Student: The target is a heavy-metal-associated domain-containing protein from Gammaproteobacteria.

Target sequence: MQHFDLKGLTCGHCVRAVTDAIKKLDENAEVDINLATGKMTVVSELPATEIVKAVFAEGYEAYEVK

Starting antibody Fv: VH: QVQLQQPGAEVVKPGASVRLSCKASGYTSDEYSMNWVKQRPGQGLEWIGNIYPFLDIVNHNEKFKSKATLTADTSSSTAYMQLSSLTSDDSAVYYCARAEYGDNPFEYWGQGTTLTVSS VL: DVQMTQSPASLSVSVGETVTITCRASENINNRVAWYQQKQGKSPQLLVYAASNLAAGVPSRFSGSGSGTQYSLKINSLQSEDFGSYYCQHTGLKSSTFGSGTKLEIK

Predicted structure:
Amino acid sequence: MQHFDLKGLTCGHCVRAVTDAIKKLDENAEVDINLATGKMTVVSELPATEIVKAVFAEGYEAYEVK
Amino acid sequence: QVQLQQPGAEVVKPGASVRLSCKASGYTSDEYSMNWVKQRPGQGLEWIGNIYPFLDIVNHNEKFKSKATLTADTSSSTAYMQLSSLTSDDSAVYYCARAEYGDNPFEYWGQGTTLTVSS
Amino acid sequence: DVQMTQSPASLSVSVGETVTITCRASENINNRVAWYQQKQGKSPQLLVYAASNLAAGVPSRFSGSGSGTQYSLKINSLQSEDFGSYYCQHTGLKSSTFGSGTKLEIK
Repeated sequence: MQHFDLKGLTCGHCVRAVTDAIKKLDENAEVDINLATGKMTVVSELPATEIVKAVFAEGYEAYEVK
Repeated sequence: QVQLQQPGAEVVKPGASVRLSCKASGYTSDEYSMNWVKQRPGQGLEWIGNIYPFLDIVNHNEKFKSKATLTADTSSSTAYMQLSSLTSDDSAVYYCARAEYGDNPFEYWGQGTTLTVSS
Repeated sequence: DVQMTQSPASLSVSVGETVTITCRASENINNRVAWYQQKQGKSPQLLVYAASNLAAGVPSRFSGSGSGTQYSLKINSLQSEDFGSYYCQHTGLKSSTFGSGTKLEIK
């Protein structure tokens, strides 16, 4: 399970956009985003950098919690 | 501390290409952007584009999209900008500037390379 | 892309005066603004980031303010070393835009 801090997400459409972007790369990914806290967890074989890139492409920032 | 080293001057002929370098030294995180900025004599600052090497992402100011090619070699901590089809309008000082990943400011600047395009 | 409209283009002022430089963004940029000082023949140096945070080593006579589309840099009690050019910048993730600059000259 990989953990990220998200910046720039303010709405449910943003949560859906980020989730869909990650699942486009790994359709079996499990993505959980808490909009109130800005915390995201991802269960996926994707490297953390690919997840960050997918979020970047949607116009948001993801910071891996290591 | 981070320092950015650039060659001081480059002289090239119109129509040619040139590759400008920016070598980082000192301890740094790999989560950063390297930015390129143009300044003609007596003029203001123009952002050309950036590269996020750890993400392999490049962004351009649309004005420079066909003019500038940005690359990086993370093993040597060096960023490059290639400028193509040079004209006298490309004569300027070119800075590299480093920012932490995110919407952060350009905290570190190179001293600039003065490019002269001369026939 | 965000446009940054900086004013004034130049100022002629005396040591000890207070100066305010402004930037207007074409859209709300959520305090993603930096300010730089550039002395002639030198690289720009960061003064302010995130609209109001002073960079390390910057004298307290410098301050940044603003929100939304309107931002300002203020220099209280101008010193002789403060003459030069000043630039605002929108610090975007995928793009960045500098204001056109303000040349601060001795009167």

Tutor: All structures and binding effects here are predictions, not experimental measurements.

Student: With H: and L: marking the antibody's heavy and light chains, each numbered sequentially, what comes of glutamate in place of H:Pro105, valine in place of H:Glu107 and valine in place of L:Leu93?

Tutor: This candidate is expected to reduce affinity sharply. L:Leu93, in CDR-L3, originally rests against the target's Phe56 and Glu61, while the two CDR-H3 residues make no lasting contact. The candidate has no reliable binding pose, so the cause could be lost packing or an altered loop.

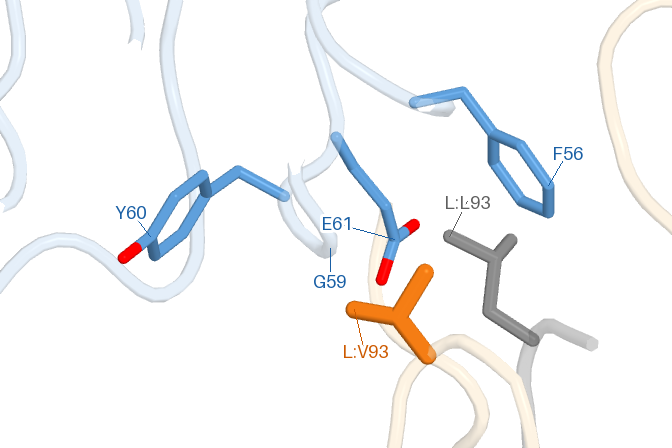
Valine in place of L:Leu93 near the target's Phe56 and Glu61, with the old side chain gray, the new one orange and target residues blue. Dashes in these pictures mark polar contacts in a single prediction; the text goes by what most predictions agree on, which may be fewer bonds.

Student: How about tyrosine in place of H:Leu55, asparagine in place of H:Gly102 and arginine in place of H:Asp103?

Tutor: Again, a large drop in affinity is predicted. In the starting design, H:Leu55 of CDR-H2 meets the target's Val52, H:Gly102 grazes its Glu61 and Tyr63, and H:Asp103 forms a salt bridge with its Lys7. Arginine cannot keep that bridge, but with no dependable pose, the mutations' effects cannot be separated.

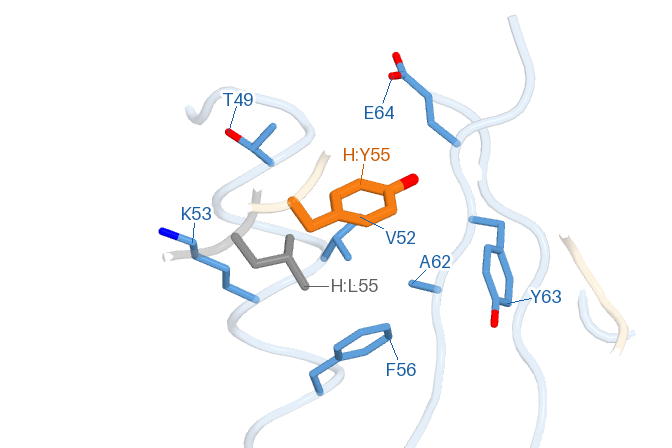
Tyrosine in place of H:Leu55, with the target's Val52, Phe56 and Tyr63.

Student: And methionine in place of H:Leu55, by itself?

Tutor: That is expected to reduce affinity, and the pose becomes uncertain. Methionine is also hydrophobic, so the target's Val52 may prefer a compact, branched neighbor to a long, flexible one.

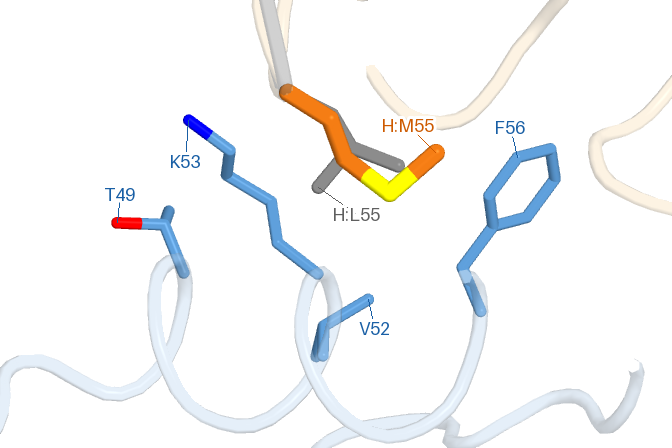
Methionine in place of H:Leu55, with the target's Val52 and Phe56.

Student: What does leucine in place of H:Tyr101 do in CDR-H3?

Tutor: Predicted affinity falls steeply. The tyrosine lies against the target's Val52, Phe56 and Tyr63 and hydrogen-bonds to the backbone of its Ala62. Leucine has neither the broad ring nor the hydroxyl, which may be why no convincing pose remains.

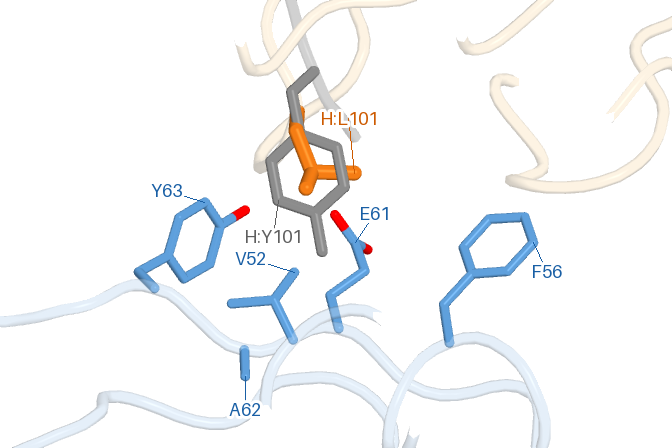
Leucine in place of H:Tyr101, with the target's Val52, Phe56, Ala62 and Tyr63.

Student: Suppose we put asparagine in place of H:Phe54, tryptophan in place of H:Asn59 and tryptophan in place of L:Leu93.

Tutor: The combination is expected to reduce affinity greatly, leaving no trustworthy pose. H:Phe54 originally just brushes the target's Thr49. H:Asn59 and L:Leu93 both border its Phe56, where two tryptophans might be too bulky, though neither is tested alone.

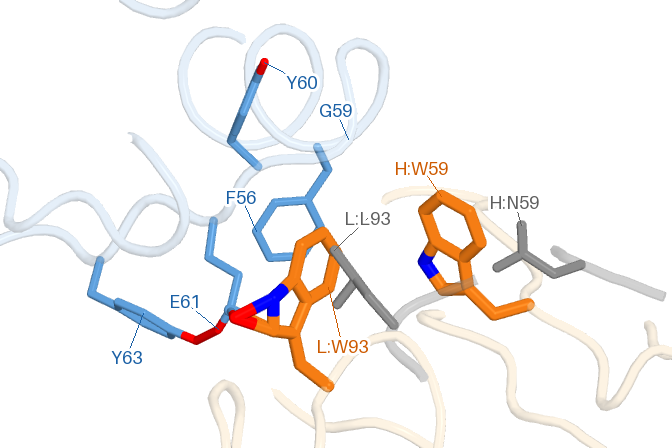
Tryptophans in place of L:Leu93 and H:Asn59, with the target's Phe56, Glu61 and Tyr63.

Student: What about arginine in place of H:Glu31 with tryptophan in place of H:Tyr101?

Tutor: This pair is expected to enhance affinity, and the candidate becomes the current lead. In CDR-H1, the glutamate hardly reaches the target's Lys66, whereas arginine forms a salt bridge with its Asp5 and leans on its Tyr63. Tryptophan trades the tyrosine's contacts with the target's Val52, Phe56 and Ala62 for strand residues Asp5, Leu6, Lys7 and Glu61, keeping Tyr63.

The pose shifts too. The backbones of H:Tyr32 and H:Gly102 gain hydrogen bonds to the target's Tyr63 and Glu61, respectively, and H:Leu55 reaches that Tyr63. The H:Asp103 salt bridge disappears, as does a hydrogen bond from L:Lys94 to the target's Phe56 backbone. Better coverage of the strands plausibly outweighs these losses, but the credit belongs to the pair.

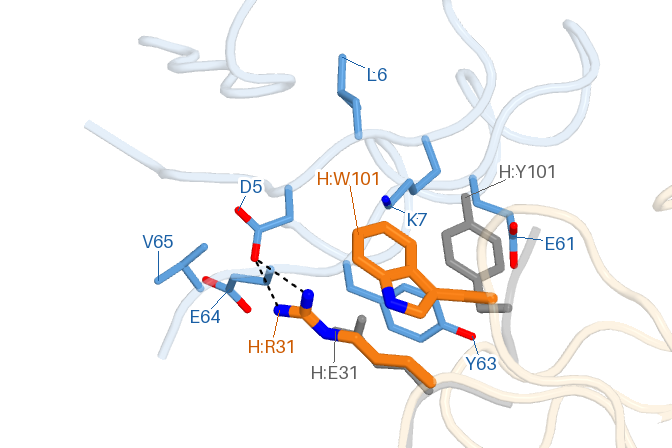
Tryptophan in place of H:Tyr101 and arginine in place of H:Glu31, with the old binder overlaid on the new pose near the target's Asp5, Lys7 and Tyr63.

Student: Starting from that lead, how does aspartate in place of H:Leu55 fare?

Tutor: Much lower affinity is expected, with no credible pose. The leucine now sits against the target's Val52 and Tyr63, and burying a charge on that largely nonpolar patch is probably costly.

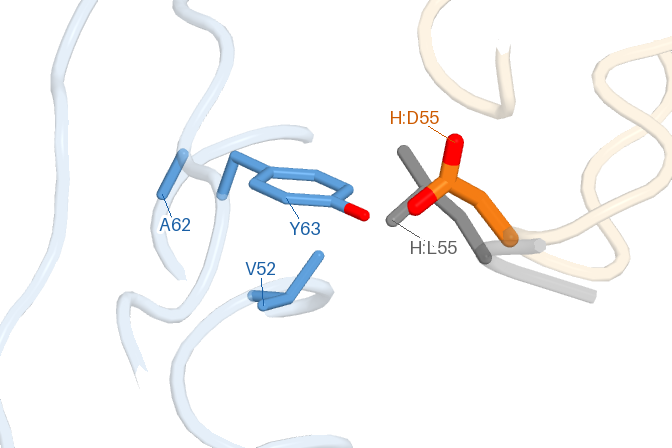
Aspartate in place of H:Leu55, with the target's Val52 and Tyr63.

Student: And lysine in place of H:Arg31, plus tyrosine in place of H:Leu55?

Tutor: Together they are expected to reduce affinity considerably. Lysine keeps the charge that pairs with the target's Asp5 but lacks arginine's flat tip, and tyrosine could crowd its Val52 and Tyr63. The pose is too uncertain to tell which matters.

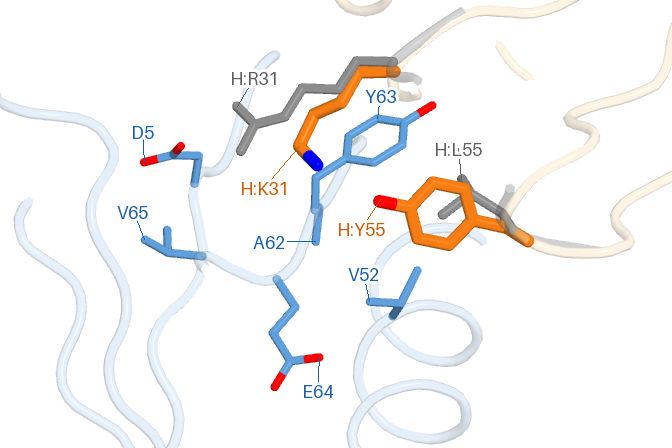
Tyrosine in place of H:Leu55 and lysine in place of H:Arg31, overlaid on the earlier pose near the target's Asp5, Val52 and Tyr63.

Student: What happens with lysine in place of H:Tyr52, phenylalanine in place of H:Leu55 and methionine in place of H:Gly102?

Tutor: The prediction is a major loss of affinity, without a settled pose. Lysine removes a ring that touches the target's Phe56, phenylalanine adds bulk beside its Val52, and methionine could disturb the backbone hydrogen bond to its Glu61. Any of these might contribute.

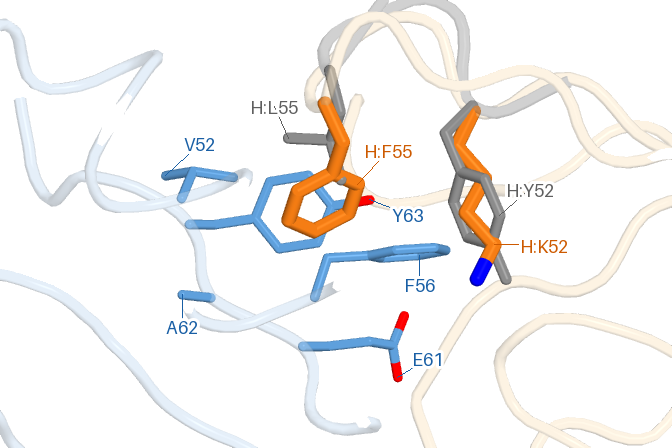
Phenylalanine in place of H:Leu55 and lysine in place of H:Tyr52, overlaid on the earlier pose near the target's Val52, Phe56 and Tyr63.

Student: How about valine in place of H:Leu55 and leucine in place of H:Ile57?

Tutor: Affinity is expected to stay about the same, so the current lead stands. H:Val55 keeps the target's Val52 and Tyr63 and adds its Phe56, while H:Leu57 retains that Phe56 but loses its Lys53. A few contacts elsewhere lapse, including the H:Tyr32 hydrogen bond. Branched hydrophobic residues seem tolerated here.

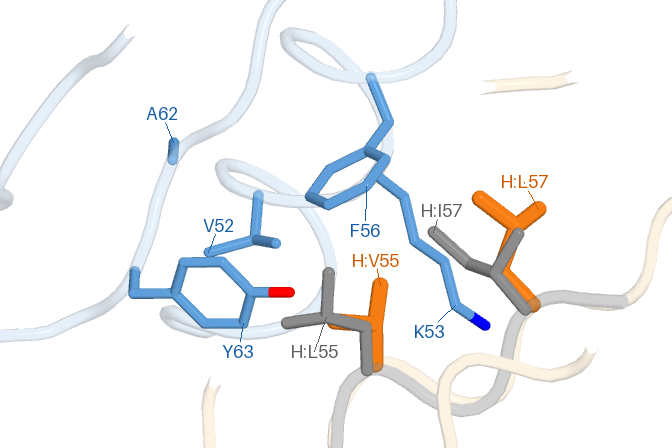
Valine in place of H:Leu55 and leucine in place of H:Ile57, with the target's Val52, Lys53, Phe56 and Tyr63.

Student: What follows from leucine in place of H:Tyr52, phenylalanine in place of H:Trp101 and proline in place of L:Leu93?

Tutor: They are expected to reduce affinity severely, and no pose is well supported. H:Tyr52 and L:Leu93 both touch the target's Phe56 in the current lead, and H:Trp101 spans its strands. Smaller side chains may cover too little, or proline may distort CDR-L3.

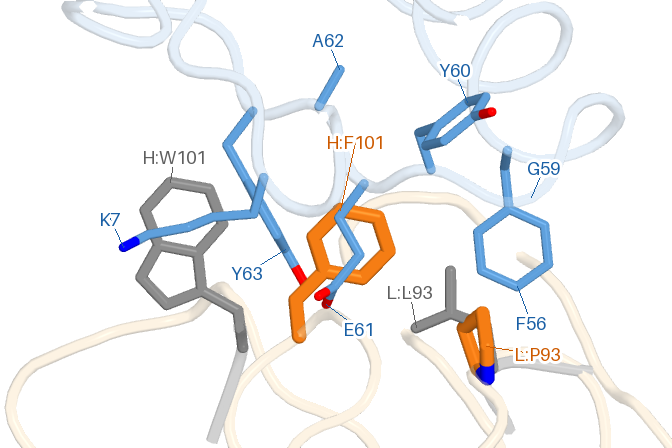
Phenylalanine in place of H:Trp101 and proline in place of L:Leu93, overlaid on the earlier pose near the target's Lys7, Phe56 and Glu61.

Student: And leucine in place of H:Tyr52, with glycine in place of H:Asp56 and glutamine in place of L:Arg32?

Tutor: Expected affinity is far lower, and the pose is unresolved. H:Asp56 and L:Arg32 only skim the target's Lys53 and Gly8, respectively. That makes losing the ring against its Phe56 a reasonable suspect, although this mutation is never isolated.

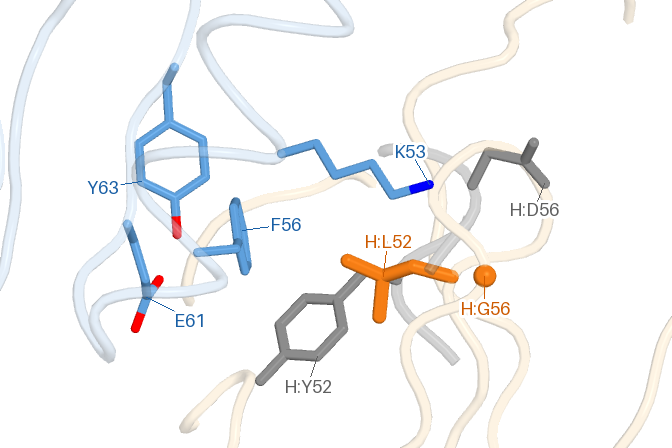
Leucine in place of H:Tyr52 and glycine in place of H:Asp56, with the target's Lys53 and Phe56.

Student: What about just arginine in place of L:Lys94, in CDR-L3?

Tutor: It is expected to reduce affinity drastically, with no clear pose. The lysine touches the target's Phe56 and hydrogen-bonds to the backbone of its Ala57. Arginine offers similar chemistry, so these contacts do not explain the result.

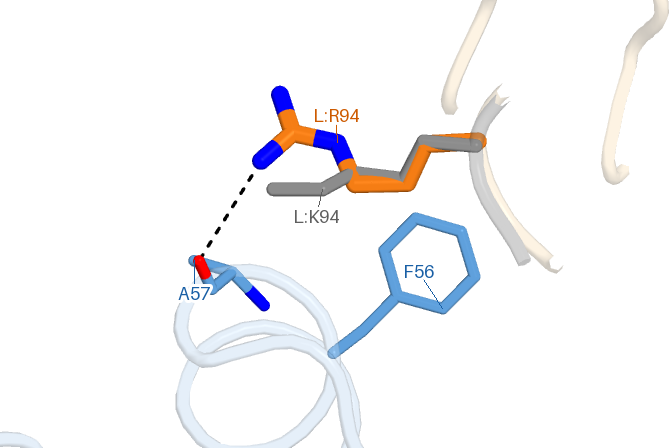
Arginine in place of L:Lys94, with the target's Phe56 and Ala57.

Student: How does the design respond to serine in place of both H:Arg31 and L:Arg32?

Tutor: A large reduction in affinity is expected. H:Ser31 still touches the target's Tyr63 but loses the salt bridge to its Asp5, and L:Ser32 gives up a marginal contact. L:Lys94 regains a hydrogen bond, while H:Tyr32 loses one, and H:Leu55 and H:Trp101 lose some packing. The missing salt bridge is the likeliest cause, though both mutations may count.

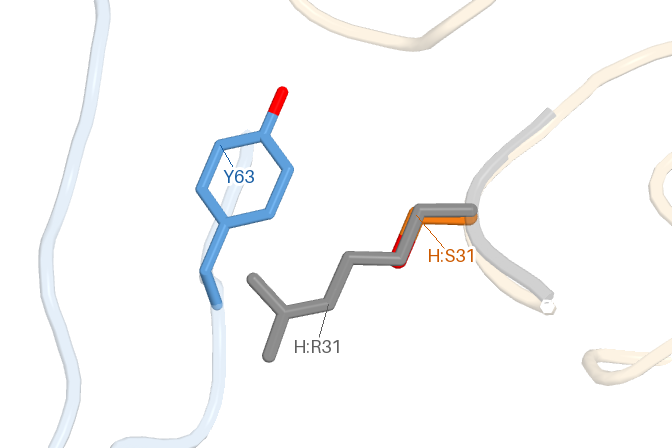
Serine in place of H:Arg31, with the old binder overlaid on the new pose near the target's Tyr63.

Student: And alanine in place of L:Leu93?

Tutor: Alanine is expected to enhance affinity, making this candidate the current lead. Leucine touches the target's Phe56, Gly59, Tyr60 and Glu61, and alanine keeps only Glu61. However, H:Tyr52 gains a hydrogen bond to that glutamate, H:Leu55 reaches the target's Phe56, and L:Lys94 moves from there to its Gly59. A small side chain may let its neighbors fit better.

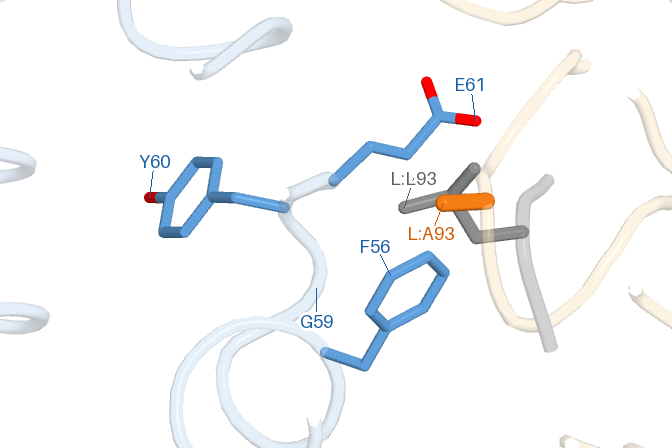
Alanine in place of L:Leu93, with the target's Phe56, Gly59, Tyr60 and Glu61.

Student: With that retained, what comes of glycine in place of H:Asp30, arginine in place of H:Ala99 and arginine in place of L:Lys94?

Tutor: These are expected to enhance affinity, and all three carry into the current lead. In CDR-H3, H:Ala99 has no stable contact, but arginine forms a salt bridge with the target's Glu61, which loses a hydrogen bond from H:Asn104. H:Gly30, like the aspartate, only grazes the target's Tyr63. L:Arg94 keeps the hydrogen bond to its Ala57 but leaves its Gly59, and L:Ala93 now reaches its Phe56.

The salt bridge is a plausible, unisolated explanation. Since L:Arg94 alone sharply lowers predicted affinity in the earlier design, it is either offset or better accommodated here.

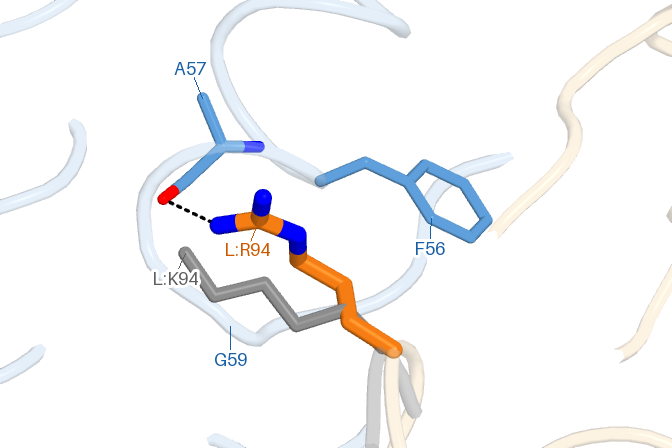
Arginine in place of L:Lys94, with the target's Phe56, Ala57 and Gly59.

Student: What does arginine in place of H:Ile57 do in CDR-H2?

Tutor: It is expected to reduce affinity substantially. Isoleucine lies against the target's helical Lys53 and Phe56; arginine keeps only Phe56, perhaps repelled by the lysine. The pose shifts, and H:Arg31 abandons the target's Asp5 and Tyr63 for a salt bridge with its Glu64. New packing by H:Leu55 and H:Trp101 apparently cannot compensate.

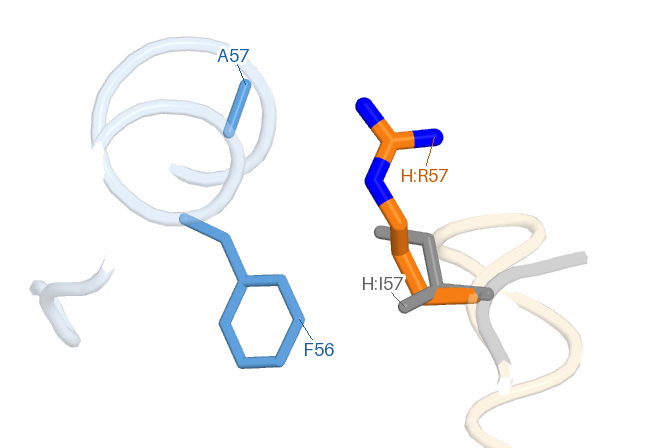
Arginine in place of H:Ile57, with the old binder overlaid on the new pose near the target's Phe56 and Ala57.

Student: And glutamine in place of L:Ala93?

Tutor: Lower affinity is expected, so alanine stays. Glutamine keeps contact with the target's Glu61, which H:Tyr52 now also presses against, but loses its Phe56. A longer, polar side chain seems less suited to this spot.

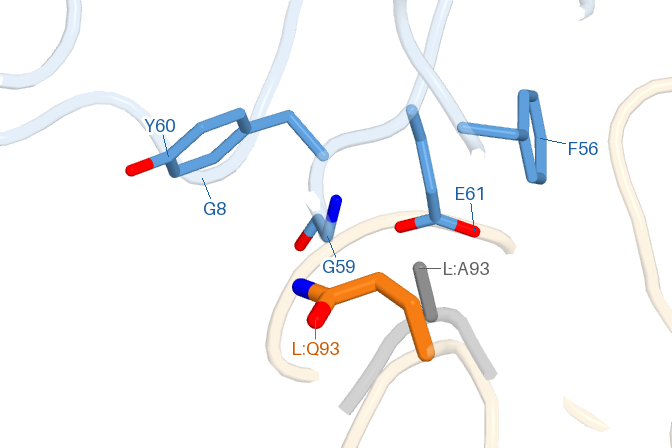
Glutamine in place of L:Ala93, with the target's Phe56, Gly59 and Glu61.

Student: Which design is best overall?

Tutor: The one carrying H:Gly30, H:Arg31, H:Arg99, H:Trp101, L:Ala93 and L:Arg94. It is expected to enhance affinity greatly over the start, and its interface is predicted with confidence.

Its sequence: VH: QVQLQQPGAEVVKPGASVRLSCKASGYTSGRYSMNWVKQRPGQGLEWIGNIYPFLDIVNHNEKFKSKATLTADTSSSTAYMQLSSLTSDDSAVYYCARREWGDNPFEYWGQGTTLTVSS VL: DVQMTQSPASLSVSVGETVTITCRASENINNRVAWYQQKQGKSPQLLVYAASNLAAGVPSRFSGSGSGTQYSLKINSLQSEDFGSYYCQHTGARSSTFGSGTKLEIK

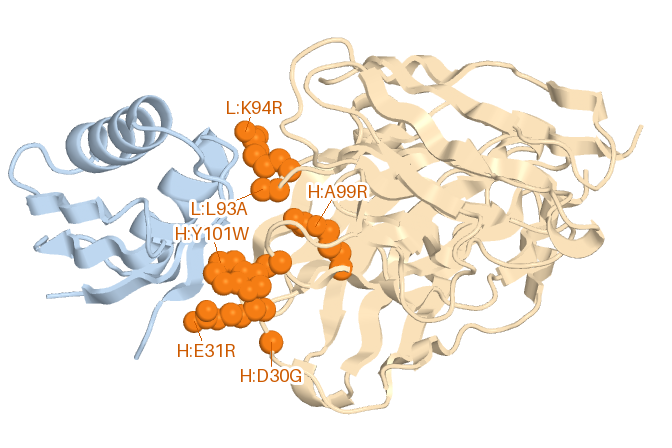
The final complex, with the target pale blue, the binder pale orange and side chains that differ from the start as orange spheres.

Student: So what does this target want from a binder?

Tutor: On its strands, the predictions favor a broad aromatic residue, H:Trp101, with H:Arg31 and H:Arg99 pairing with the target's Asp5 and Glu61. Backbone hydrogen bonds from H:Tyr32 and H:Gly102 accompany them.

Around the target's helical Val52, Lys53 and Phe56, they favor branched hydrophobic residues at H:55 and H:57, with H:Tyr52 linking its Phe56 and Glu61. A small side chain suits L:93, while the choice between lysine and arginine at L:94 appears to depend on the surrounding residues.

They disfavor aspartate or methionine at H:55, arginine at H:57 and glutamine at L:93. Putting a ring at H:55, replacing H:Tyr52 or H:Arg31, or shrinking H:Trp101 also looks risky, though that evidence comes mostly from combined mutations.